What a Mixed Surface Asks of an Antibody: Designs Against TusB

How can one binder satisfy grease, charge and exposed backbone side by side? That is the chemical problem this site poses. The target is the sulfurtransferase TusB from an unclassified member of the Nitrospirota, and the binder is an antibody Fv, a VH paired with a VL. All structures and binding effects described here are computed; none has been measured.

Target sequence: MIVMIKSAPDTTDGALGLNLATQSGADLVLMQNGVYFAQKNRLGTFSGNVYVMDDDKRLRGLKDSDLDERAKIIDYDKLTDIITGGKKVTGMF

Starting design: VH: EVQLLESGGGLVQPGGSLRLSCAASGFTFDESYMMWVRQAPGKGLEWVSGINLIIDFTVYADSVKGRFTISRDNSKNTLYLQMNSLRAEDTAVYYCAYDNPYDDDVNLFDIWGQGTMVTVSS VL: DIQMTQSPSTLSASVGDRVTITCRASQSIDDNLAWYQQKPGKAPKLLIYKASTLHSGVPSRFSGSGSGTEFTLTISSLQPDDFATYYCQQYYKRPTFGQGTKVEIK

Predicted complex (target, then binder):
Amino acid sequence: MIVMIKSAPDTTDGALGLNLATQSGADLVLMQNGVYFAQKNRLGTFSGNVYVMDDDKRLRGLKDSDLDERAKIIDYDKLTDIITGGKKVTGMF
Amino acid sequence: EVQLLESGGGLVQPGGSLRLSCAASGFTFDESYMMWVRQAPGKGLEWVSGINLIIDFTVYADSVKGRFTISRDNSKNTLYLQMNSLRAEDTAVYYCAYDNPYDDDVNLFDIWGQGTMVTVSS
Amino acid sequence: DIQMTQSPSTLSASVGDRVTITCRASQSIDDNLAWYQQKPGKAPKLLIYKASTLHSGVPSRFSGSGSGTEFTLTISSLQPDDFATYYCQQYYKRPTFGQGTKVEIK
Repeated sequence: MIVMIKSAPDTTDGALGLNLATQSGADLVLMQNGVYFAQKNRLGTFSGNVYVMDDDKRLRGLKDSDLDERAKIIDYDKLTDIITGGKKVTGMF
Repeated sequence: EVQLLESGGGLVQPGGSLRLSCAASGFTFDESYMMWVRQAPGKGLEWVSGINLIIDFTVYADSVKGRFTISRDNSKNTLYLQMNSLRAEDTAVYYCAYDNPYDDDVNLFDIWGQGTMVTVSS
Repeated sequence: DIQMTQSPSTLSASVGDRVTITCRASQSIDDNLAWYQQKPGKAPKLLIYKASTLHSGVPSRFSGSGSGTEFTLTISSLQPDDFATYYCQQYYKRPTFGQGTKVEIK
């Protein structure tokens, strides 16, 4: 399963998205304000793959060095491959 | 009973436009992943476009990007494919398909419409 | 994109025959492979997903195997209803289909 997060860590939807991903053993796709979860010390016990939209990261002034080392920076083409792959995709919006 | 019914096909000249509809019934439309798949006469299947209605995300095959737009009207349980700048190679039967959500974590299209024919010719 | 290559393109068989169709992916897709059956003038029908899992309502004479890049669909004893075209489809990434295998009556 893949959980998409579009909301910042300090929001209810953001926090619920991370909790769902952690409890279900999902991978994360971080978009819009959700990219702030990719900063260091934001993921808690989450251990899945972490995908971060490059455009959203850059728009918010996040440098690659600001990110958790697990963060995999992706573009729209890679996002499309992830979304259209075999895993179900859900989110808290 | 789950049903998908495509409509809006027909004969159109190159450079023209056409809008296909896919009327859906018997499932929760706005919690679905749906796609358009086409099949040229005597040829195989080609994925065209998809929409994940849960996350409101649309995707396109490279062959149709910038020319085709997938959309929906939740109040009518209807999926659309707006086709612009049509070319002869777009001639095909167009199917809509639905991912049945009772399957595990797998996106697979087990419900298909009967298709609508689009012919792009002078 | 991931290219899917089926063989053979056409297969002639008799009722009761064991039929095997192969599908090769241009890169590893793990087990993210589906098989469809299509009859003339009809939409495709899902047979198998996850390379080997039989879809609900599909007869047990159908089976699938493989992982990585090489996959097979097997019909253990061909029935009159099984004369159709068969497609493999990967869902590792954006969907792509094999070119099809037509199974014809001998």

Each chain is numbered sequentially as shown. On the target, a helix carries the acids D77 and D81 near T80, I83 and T84. A loop follows, with the small G85 and G86 and then the positively charged K87 and K88. M4, M31, V89 and F93 add greasy surface. In the starting model, VH I54, I55, F57 and V59 (CDR-H2) cover much of the grease, VH D99 (CDR-H3) forms a salt bridge with K88, and VL R94 (CDR-L3) does the same with D77 and D81.

Each design edits the baseline, the best design so far. One predicted to bind better becomes the new baseline with all its edits; any other is set aside. Edits made together share the outcome.

1. Q: VH Y33 (CDR-H1) grazes target T84, VH D105 (CDR-H3) pairs backbone to backbone with target K88, and VL Y92 (CDR-L3) grazes target D81 and G85. Summarise the binding consequence of VH Y33V/D105H with VL Y92N.
A: Predicted binding is essentially unaltered. V33 and H105 make no steady contact, while N92 grazes the same two residues. VH V106 now rests on target K87 and K88, but VH N107 loses its backbone pairing with G86. These gains and losses may roughly cancel.

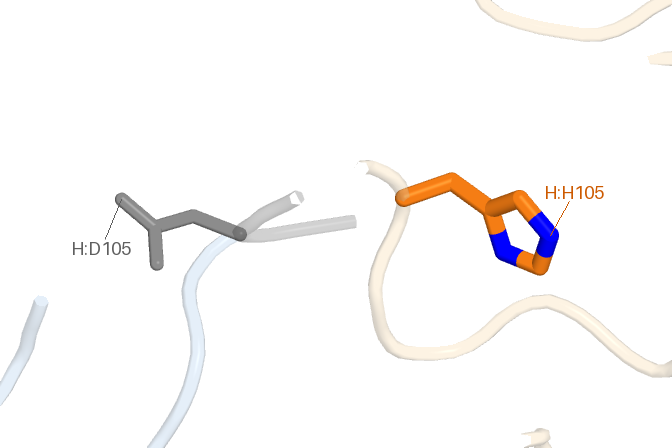
VH D105H, with the old binder laid onto the new pose: old side chain gray, new one orange, and no target residue (blue in these close-ups) near enough to be drawn. In every panel, a dashed line is a polar contact in that particular model; a bond that most other predictions lack is treated as absent in the text.

2. Q: VH I55 lies against target M4, I83, V89, T90 and F93. VH D99 holds K88 by a salt bridge, VH V106 grazes G86 and K88, and VL Y91 (CDR-L3) covers G86 while sharing a backbone-backbone hydrogen bond with it. What is your verdict on VH I55V/D99E/V106T with VL Y91L: a help, a hindrance, or neither?
A: A hindrance, by prediction. V55 loses I83, and L91 keeps only its backbone bond. E99 retains the salt bridge and T106 its light touch. Valine is smaller than isoleucine and probably fills the greasy patch less well, though the other edits may contribute.

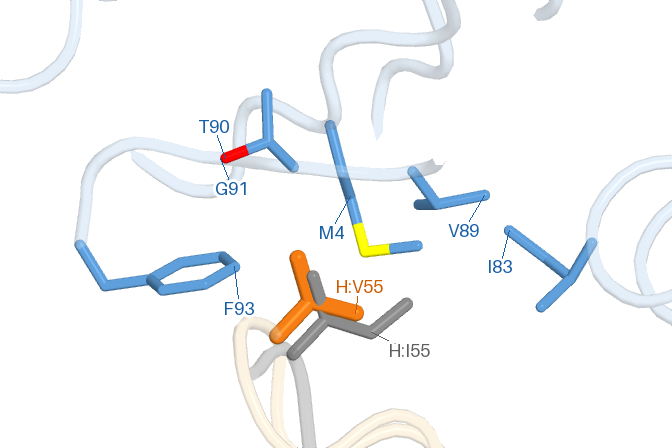
VH I55V beside target M4, I83, V89, T90, G91 and F93.

3. Q: The side chain of VH N107 hydrogen-bonds to the backbone of target G85 and K87; the residue also pairs backbone to backbone with G86 and touches G86 and K88. VH Y33 grazes T84, and VH N100 (CDR-H3) grazes K88. Is it correct to say that VH Y33T/N100Y/N107W outperforms the baseline?
A: Incorrect; it is predicted to underperform. W107 bonds to the backbone of I83 and leans on T84, giving up its earlier contacts. T33 and Y100 touch nothing steadily. A large, mostly nonpolar ring is probably a poor substitute for a small amide beside exposed backbone.

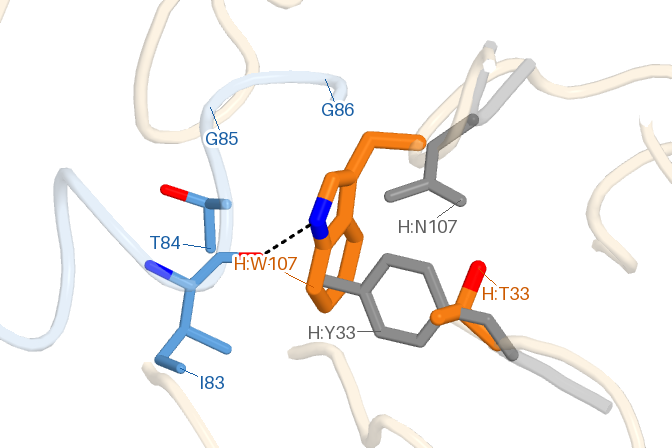
VH N107W and Y33T near target I83, T84, G85 and G86, with the old binder laid onto the new pose.

4. Q: VH F57 covers target Y76, L79 and I83. VH Y33 grazes T84, VH T58 (CDR-H2) grazes Y76, and VL Y91 covers and pairs with G86. Evaluate VH Y33W/F57K/T58S with VL Y91W: better binder, worse binder, or equivalent?
A: Worse binder, the model expects. W33 gains I83 and T84, and W91 adds contacts with T84, yet K57 keeps only I83 and S58 nothing. A charged lysine likely suits this greasy surface poorly, and the added aromatic contact does not make up the difference.

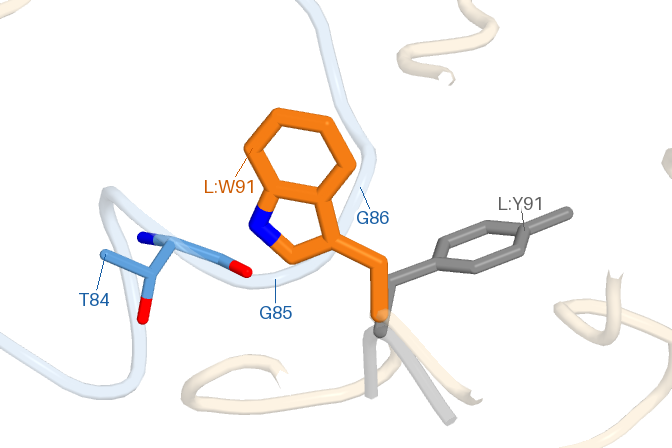
VL Y91W beside target T84, G85 and G86.

5. Q: VL R94 forms salt bridges with target D77 and D81, rests on T80 and T84, and bonds to T84 through its own backbone. VH I55 and F57 cover the grease, and VH N107 bonds around the glycines. Any binding penalty from VH I55V/F57K/N107I with VL R94S?
A: Yes, a large one is predicted. The model finds no trustworthy pose, so there are no new contacts to read. Serine lacks the positive charge that answers D77 and D81, a likely part of the loss, but four edits share it.

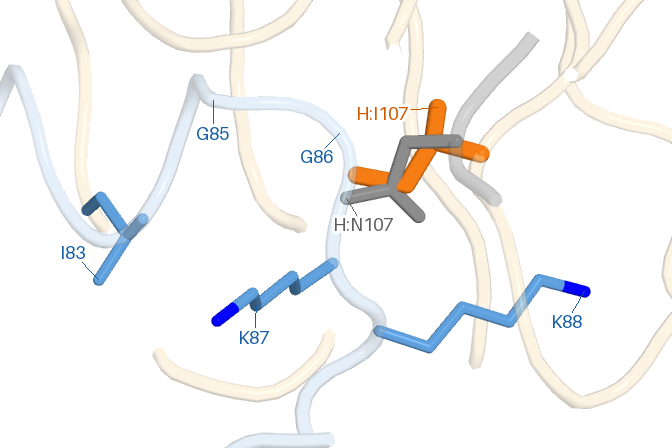
VH N107I with target I83, G85, G86, K87 and K88.

6. Q: VH Y33 grazes target T84, and VH D104 (CDR-H3) grazes K88. Summarise the binding consequence of VH Y33F/D104P.
A: Enhanced binding is predicted, and the baseline now carries F33 and P104. F33 settles firmly against T84, while P104 still only grazes K88. Without its hydroxyl the ring is less polar, which may favor this contact; the share due to P104 is unknown.

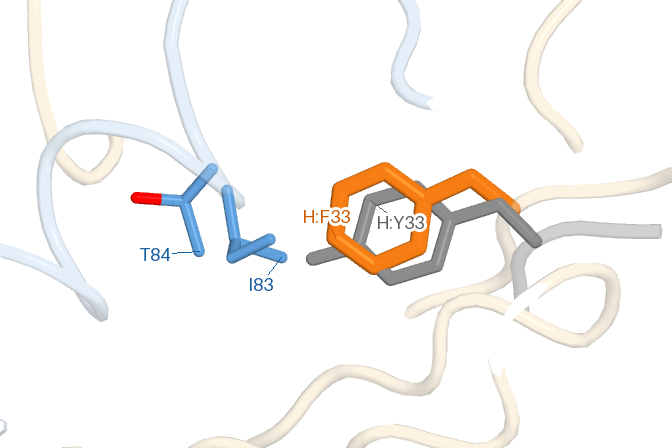
VH Y33F beside target I83 and T84.

7. Q: VH N52 (CDR-H2) grazes target I83 and V89, and VH N100 grazes K88. VH T58 and VH Y102 (CDR-H3) have no steady contact. Is VH N52S/T58P/N100T/Y102D a help, a hindrance, or neither?
A: A help, by prediction; S52, P58, T100 and D102 join the baseline. S52 keeps only V89, T100 still grazes K88, and P58 touches nothing. D102 now grazes K88, where its negative charge plausibly helps. P104 also gains a backbone-backbone bond with K88, and the N107 side chain exchanges the backbone of K87 for that of I83.

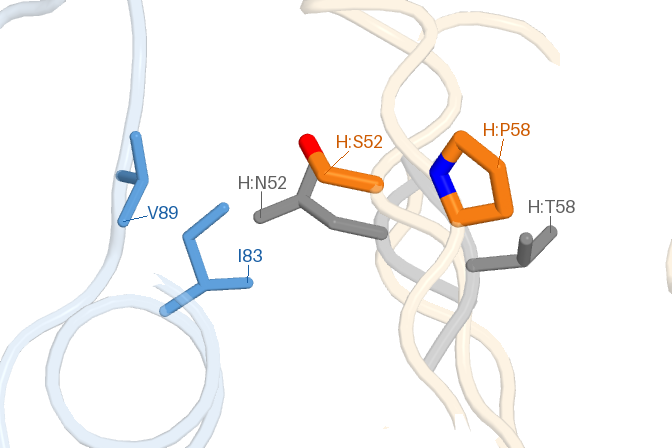
VH N52S and T58P near target I83 and V89.

8. Q: VH I54 grazes target V89, T90, G91 and F93. The VH N107 side chain bonds to the backbone of I83 and G85, and the residue rests on G86. Is it correct that VH I54V/N107R outperforms the baseline?
A: Incorrect; the prediction puts it behind. V54 rests on T90, and R107 bonds to the backbone of I83, T84 and G85 while leaving G86. With so much bonding retained, the contacts do not clearly explain the drop.

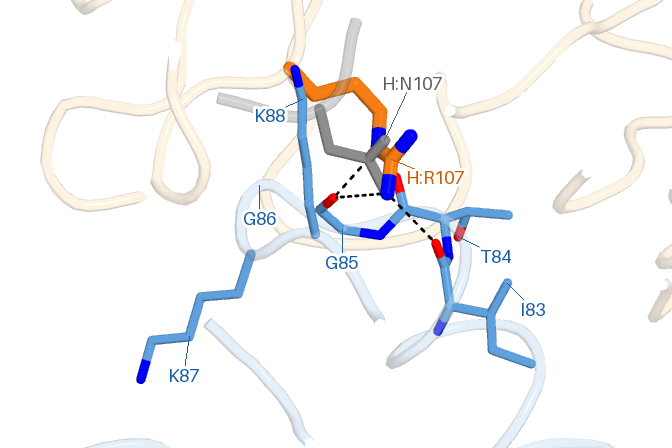
VH N107R with target I83, T84, G85, G86, K87 and K88.

9. Q: VH T100 and VH P101 (CDR-H3) graze target K88, while VH N107 bonds to the backbone of I83 and G85 and rests on G86. Evaluate VH T100E/P101Q/N107T: better, worse, or equivalent?
A: Equivalent, as far as the model can tell, so the baseline stands. E100 loses steady contact, but Q101 bonds to K88 through its backbone. T107 bonds to the backbone of G85 and G86 and stays against G86. Threonine, like asparagine, is small and polar, which may be why it is tolerated.

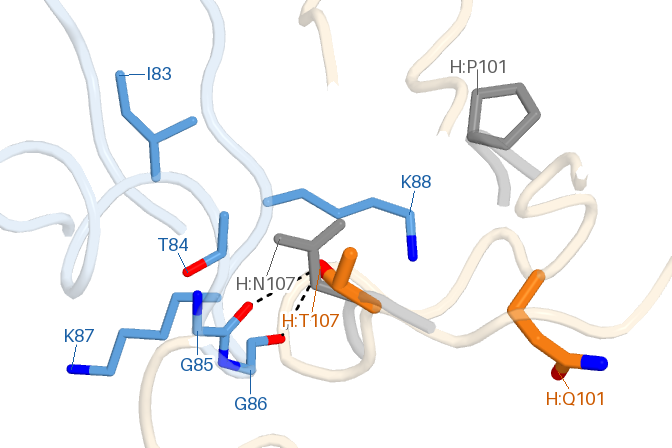
VH N107T and P101Q with target I83, T84, G85, G86, K87 and K88.

10. Q: VH F33 now rests on target I83 and T84, VH D105 grazes M1 and G86, and VL K93 (CDR-L3) lies against D81. Any binding penalty from VH F33P/D105N with VL K93G?
A: Yes, a penalty is predicted. P33 makes no steady contact, and G93 merely grazes D81, T84 and G85. N105 grazes M1, G86, K87 and K88. Losing the aromatic ring at 33 and the positive charge beside D81 are both plausible costs.

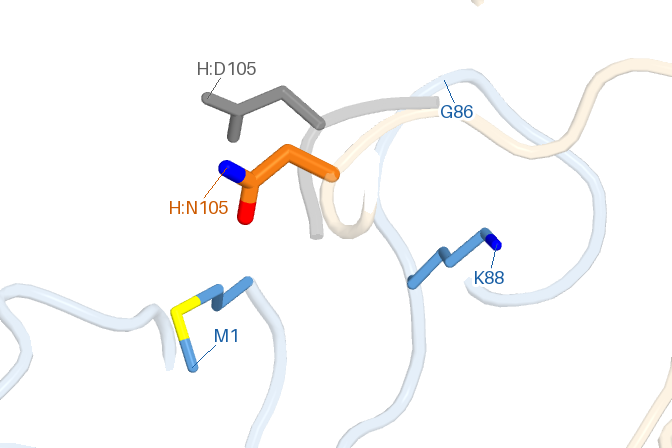
VH D105N near target M1, G86 and K88.

11. Q: VH F57 covers target M31, Y76, L79 and I83. VH N107 bonds to the backbone of I83 and G85 and rests on G86; VL Y91 covers and pairs with G86. Summarise the binding consequence of VH F57I/N107R with VL Y91V.
A: Enhanced binding is predicted, and I57, R107 and V91 enter the baseline. I57 rests on M4, M31 and I83. R107 bonds to the backbone of I83, T84 and G85 and lies against T84, while V91 keeps its backbone bond. Isoleucine's greasy side chain probably suits the methionines; R107 also appeared in a weaker design, so its value may depend on its company.

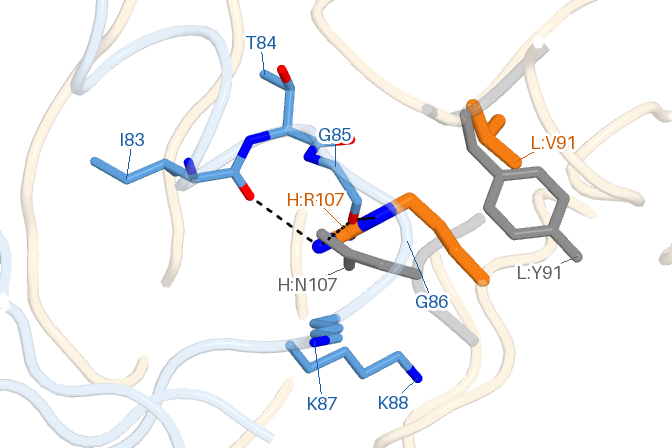
VH N107R and VL Y91V with target I83, T84, G85, G86, K87 and K88.

12. Q: VH I57 rests on target M4, M31 and I83. VH D99 salt-bridges K88, VH P104 pairs with K88 backbone to backbone, and VL Y92 grazes D81, G85 and G86. What is your verdict on VH I57W/D99W/P104G with VL Y92L?
A: A severe hindrance, by prediction. W57 reaches M31, Y76, L79 and I83, and L92 grazes what Y92 did. W99 lies on K88 without a salt bridge, G104 touches nothing steadily, and VH T100 and D103 lose their backbone bonds to K88. Replacing the acid with a neutral ring likely costs K88 its charge partner.

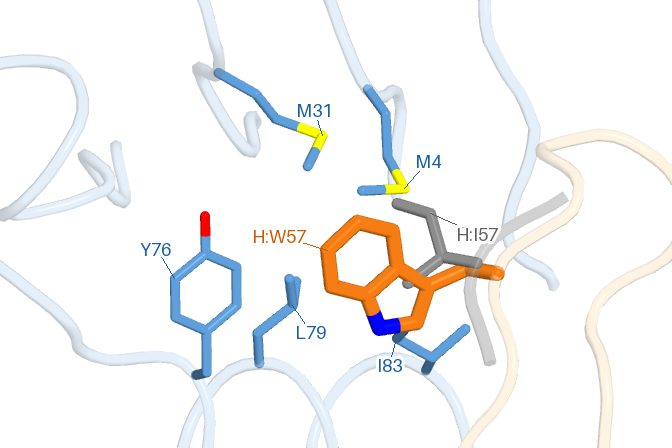
VH I57W with target M4, M31, Y76, L79 and I83.

13. Q: VH F33 rests on target I83 and T84, VH D102 grazes K88, and VH R107 bonds to the backbone of I83, T84 and G85 and lies against T84. Is it correct that VH F33W/D102A/R107P outperforms the baseline?
A: Incorrect; it is predicted to fall far short. W33 keeps both contacts, A102 has none, and P107 rests only on G86. VH T100 and P104 also lose their bonds to K88. Proline's side chain cannot hydrogen-bond as arginine's does, a likely part of the loss.

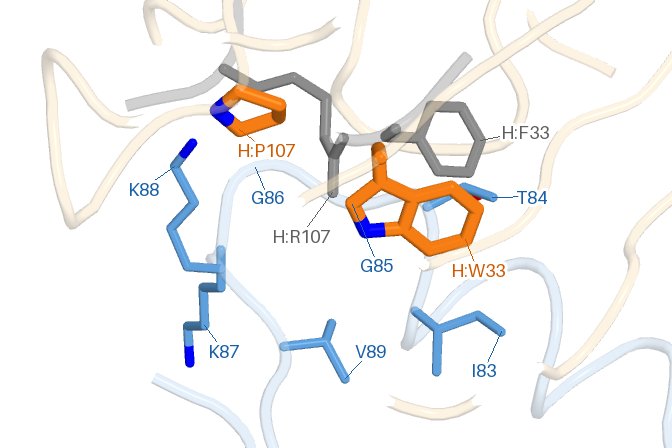
VH R107P and F33W with target I83, T84, G85, G86, K87, K88 and V89.

14. Q: VH I57 rests on target M4, M31 and I83, VH D102 grazes K88, and VL P95 (CDR-L3) rests on T84; VH F29 (CDR-H1) has no steady contact. Evaluate VH F29I/I57F/D102Y with VL P95F: better, worse, or equivalent?
A: Equivalent, by prediction. F57 trades the methionines for Y76 and L79 and keeps I83. Y102 and F95 hold the old contacts, and I29 still has none. Phenylalanine is greasy too, which may be why position 57 accepts it.

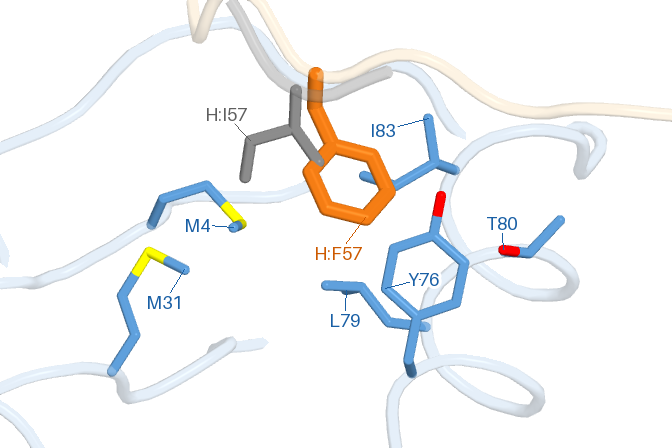
VH I57F with target M4, M31, Y76, L79, T80 and I83.

15. Q: VH I55 lies against target M4, I83, V89, T90 and F93, and VH V59 against T80 and I83. The VH D105 side chain bonds to the backbone of M1, and VL Y92 grazes D81, G85 and G86. Any binding penalty from VH I55W/V59L/D105Y with VL Y92H?
A: Yes, a penalty is predicted. W55 keeps M4 and gains M92 but loses the other four. L59 and H92 hold the old contacts, and Y105 keeps its bond and also rests on M1. Tryptophan is probably too bulky to replace isoleucine well here.

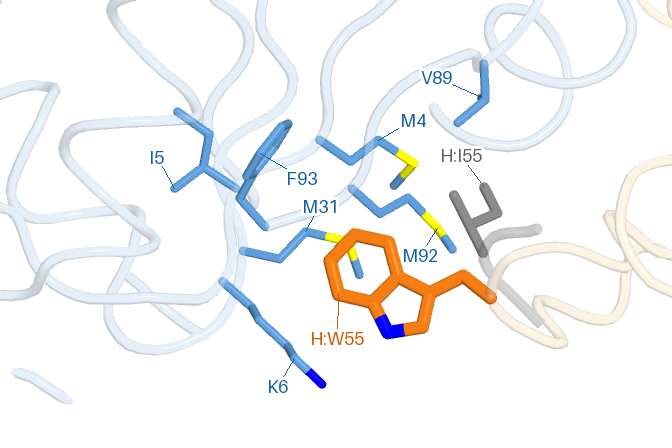
VH I55W with target M4, I5, K6, M31, V89, M92 and F93.

16. Q: VL R94 salt-bridges target D77 and D81, rests on T80, and makes further bonds with D77, D81 and T84. VH I57 rests on M4, M31 and I83, the VH T100 backbone bonds to K88, and VH D105 bonds to the backbone of M1. Summarise the binding consequence of VH I57G/T100A/D105Q with VL R94Y.
A: Sharply reduced binding is predicted, again without a trustworthy pose to inspect. Tyrosine is neutral and cannot replace arginine's salt bridges, and glycine offers no side chain to the grease. Either could contribute.

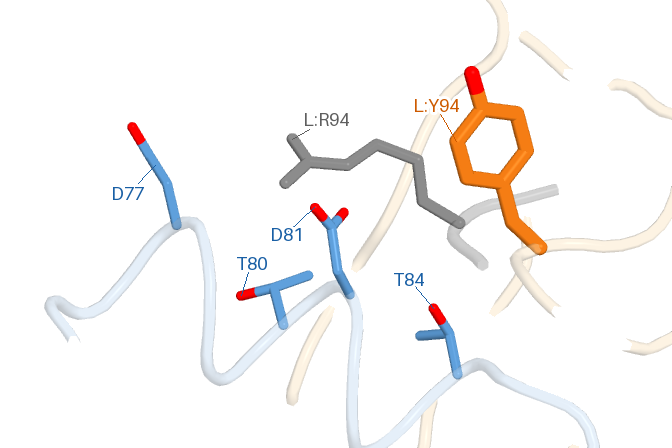
VL R94Y with target D77, T80, D81 and T84.

17. Q: VH F33 rests on target I83 and T84, and VH I54 grazes V89, T90, G91 and F93. Is VH F33S/I54F a help, a hindrance, or neither?
A: A severe hindrance, the model predicts. F54 rests more firmly on T90, G91 and F93, but S33 has no steady contact. Small, polar serine cannot replace the phenyl ring, and that loss probably outweighs the gain at 54.

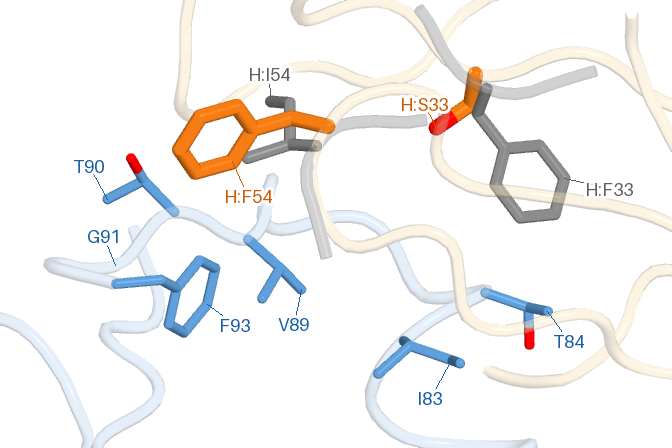
VH I54F and F33S with target I83, T84, V89, T90, G91 and F93.

The best design overall is therefore the one from paragraph 11, predicted to bind far better than the start. It carries VH Y33F/N52S/F57I/T58P/N100T/Y102D/D104P/N107R and VL Y91V.

Final design: VH: EVQLLESGGGLVQPGGSLRLSCAASGFTFDESFMMWVRQAPGKGLEWVSGISLIIDIPVYADSVKGRFTISRDNSKNTLYLQMNSLRAEDTAVYYCAYDTPDDPDVRLFDIWGQGTMVTVSS VL: DIQMTQSPSTLSASVGDRVTITCRASQSIDDNLAWYQQKPGKAPKLLIYKASTLHSGVPSRFSGSGSGTEFTLTISSLQPDDFATYYCQQVYKRPTFGQGTKVEIK

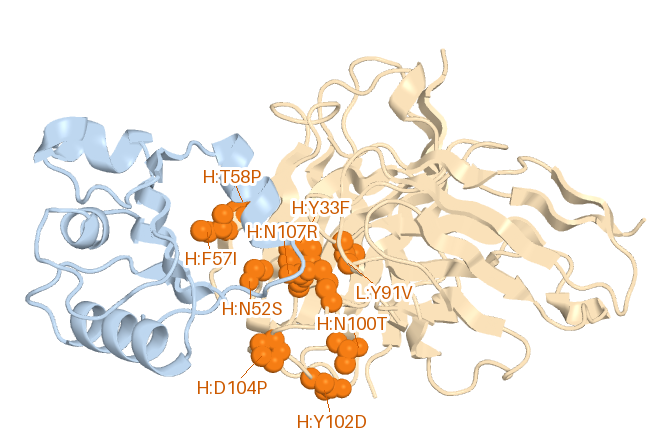
The whole final complex, target pale blue and binder pale orange, with side chains that differ from the start as orange spheres.

What does this target want from a binder? The predictions favor a greasy CDR-H2 over M4, M31, I83, V89 and F93. Isoleucine is the safest choice at VH 55, where valine and tryptophan appear only in weaker designs. VH 57 accepts isoleucine or phenylalanine; designs with lysine, glycine or tryptophan there all fare worse. At VH 33, phenylalanine against I83 and T84 is favored over proline, serine or tryptophan.

Charge should answer charge. VL R94 faces D77 and D81, and both designs that remove it fall far behind. VH D99 faces K88; glutamate keeps that salt bridge, though in a weaker design, and tryptophan loses it. Around G85 and G86, VH 107 seems to need a side chain that can hydrogen-bond to backbone: asparagine, threonine and arginine can all serve, though arginine's record is mixed, while tryptophan, isoleucine and proline appear only in weaker designs. At VL 91, valine is enough when the backbone bond to G86 remains.

The things to avoid, then, are charge in the greasy patch, neutral replacements for the salt-bridging residues, and bulk or proline at VH 107. Because every design joins several edits, these are leanings of the predictions, not isolated effects.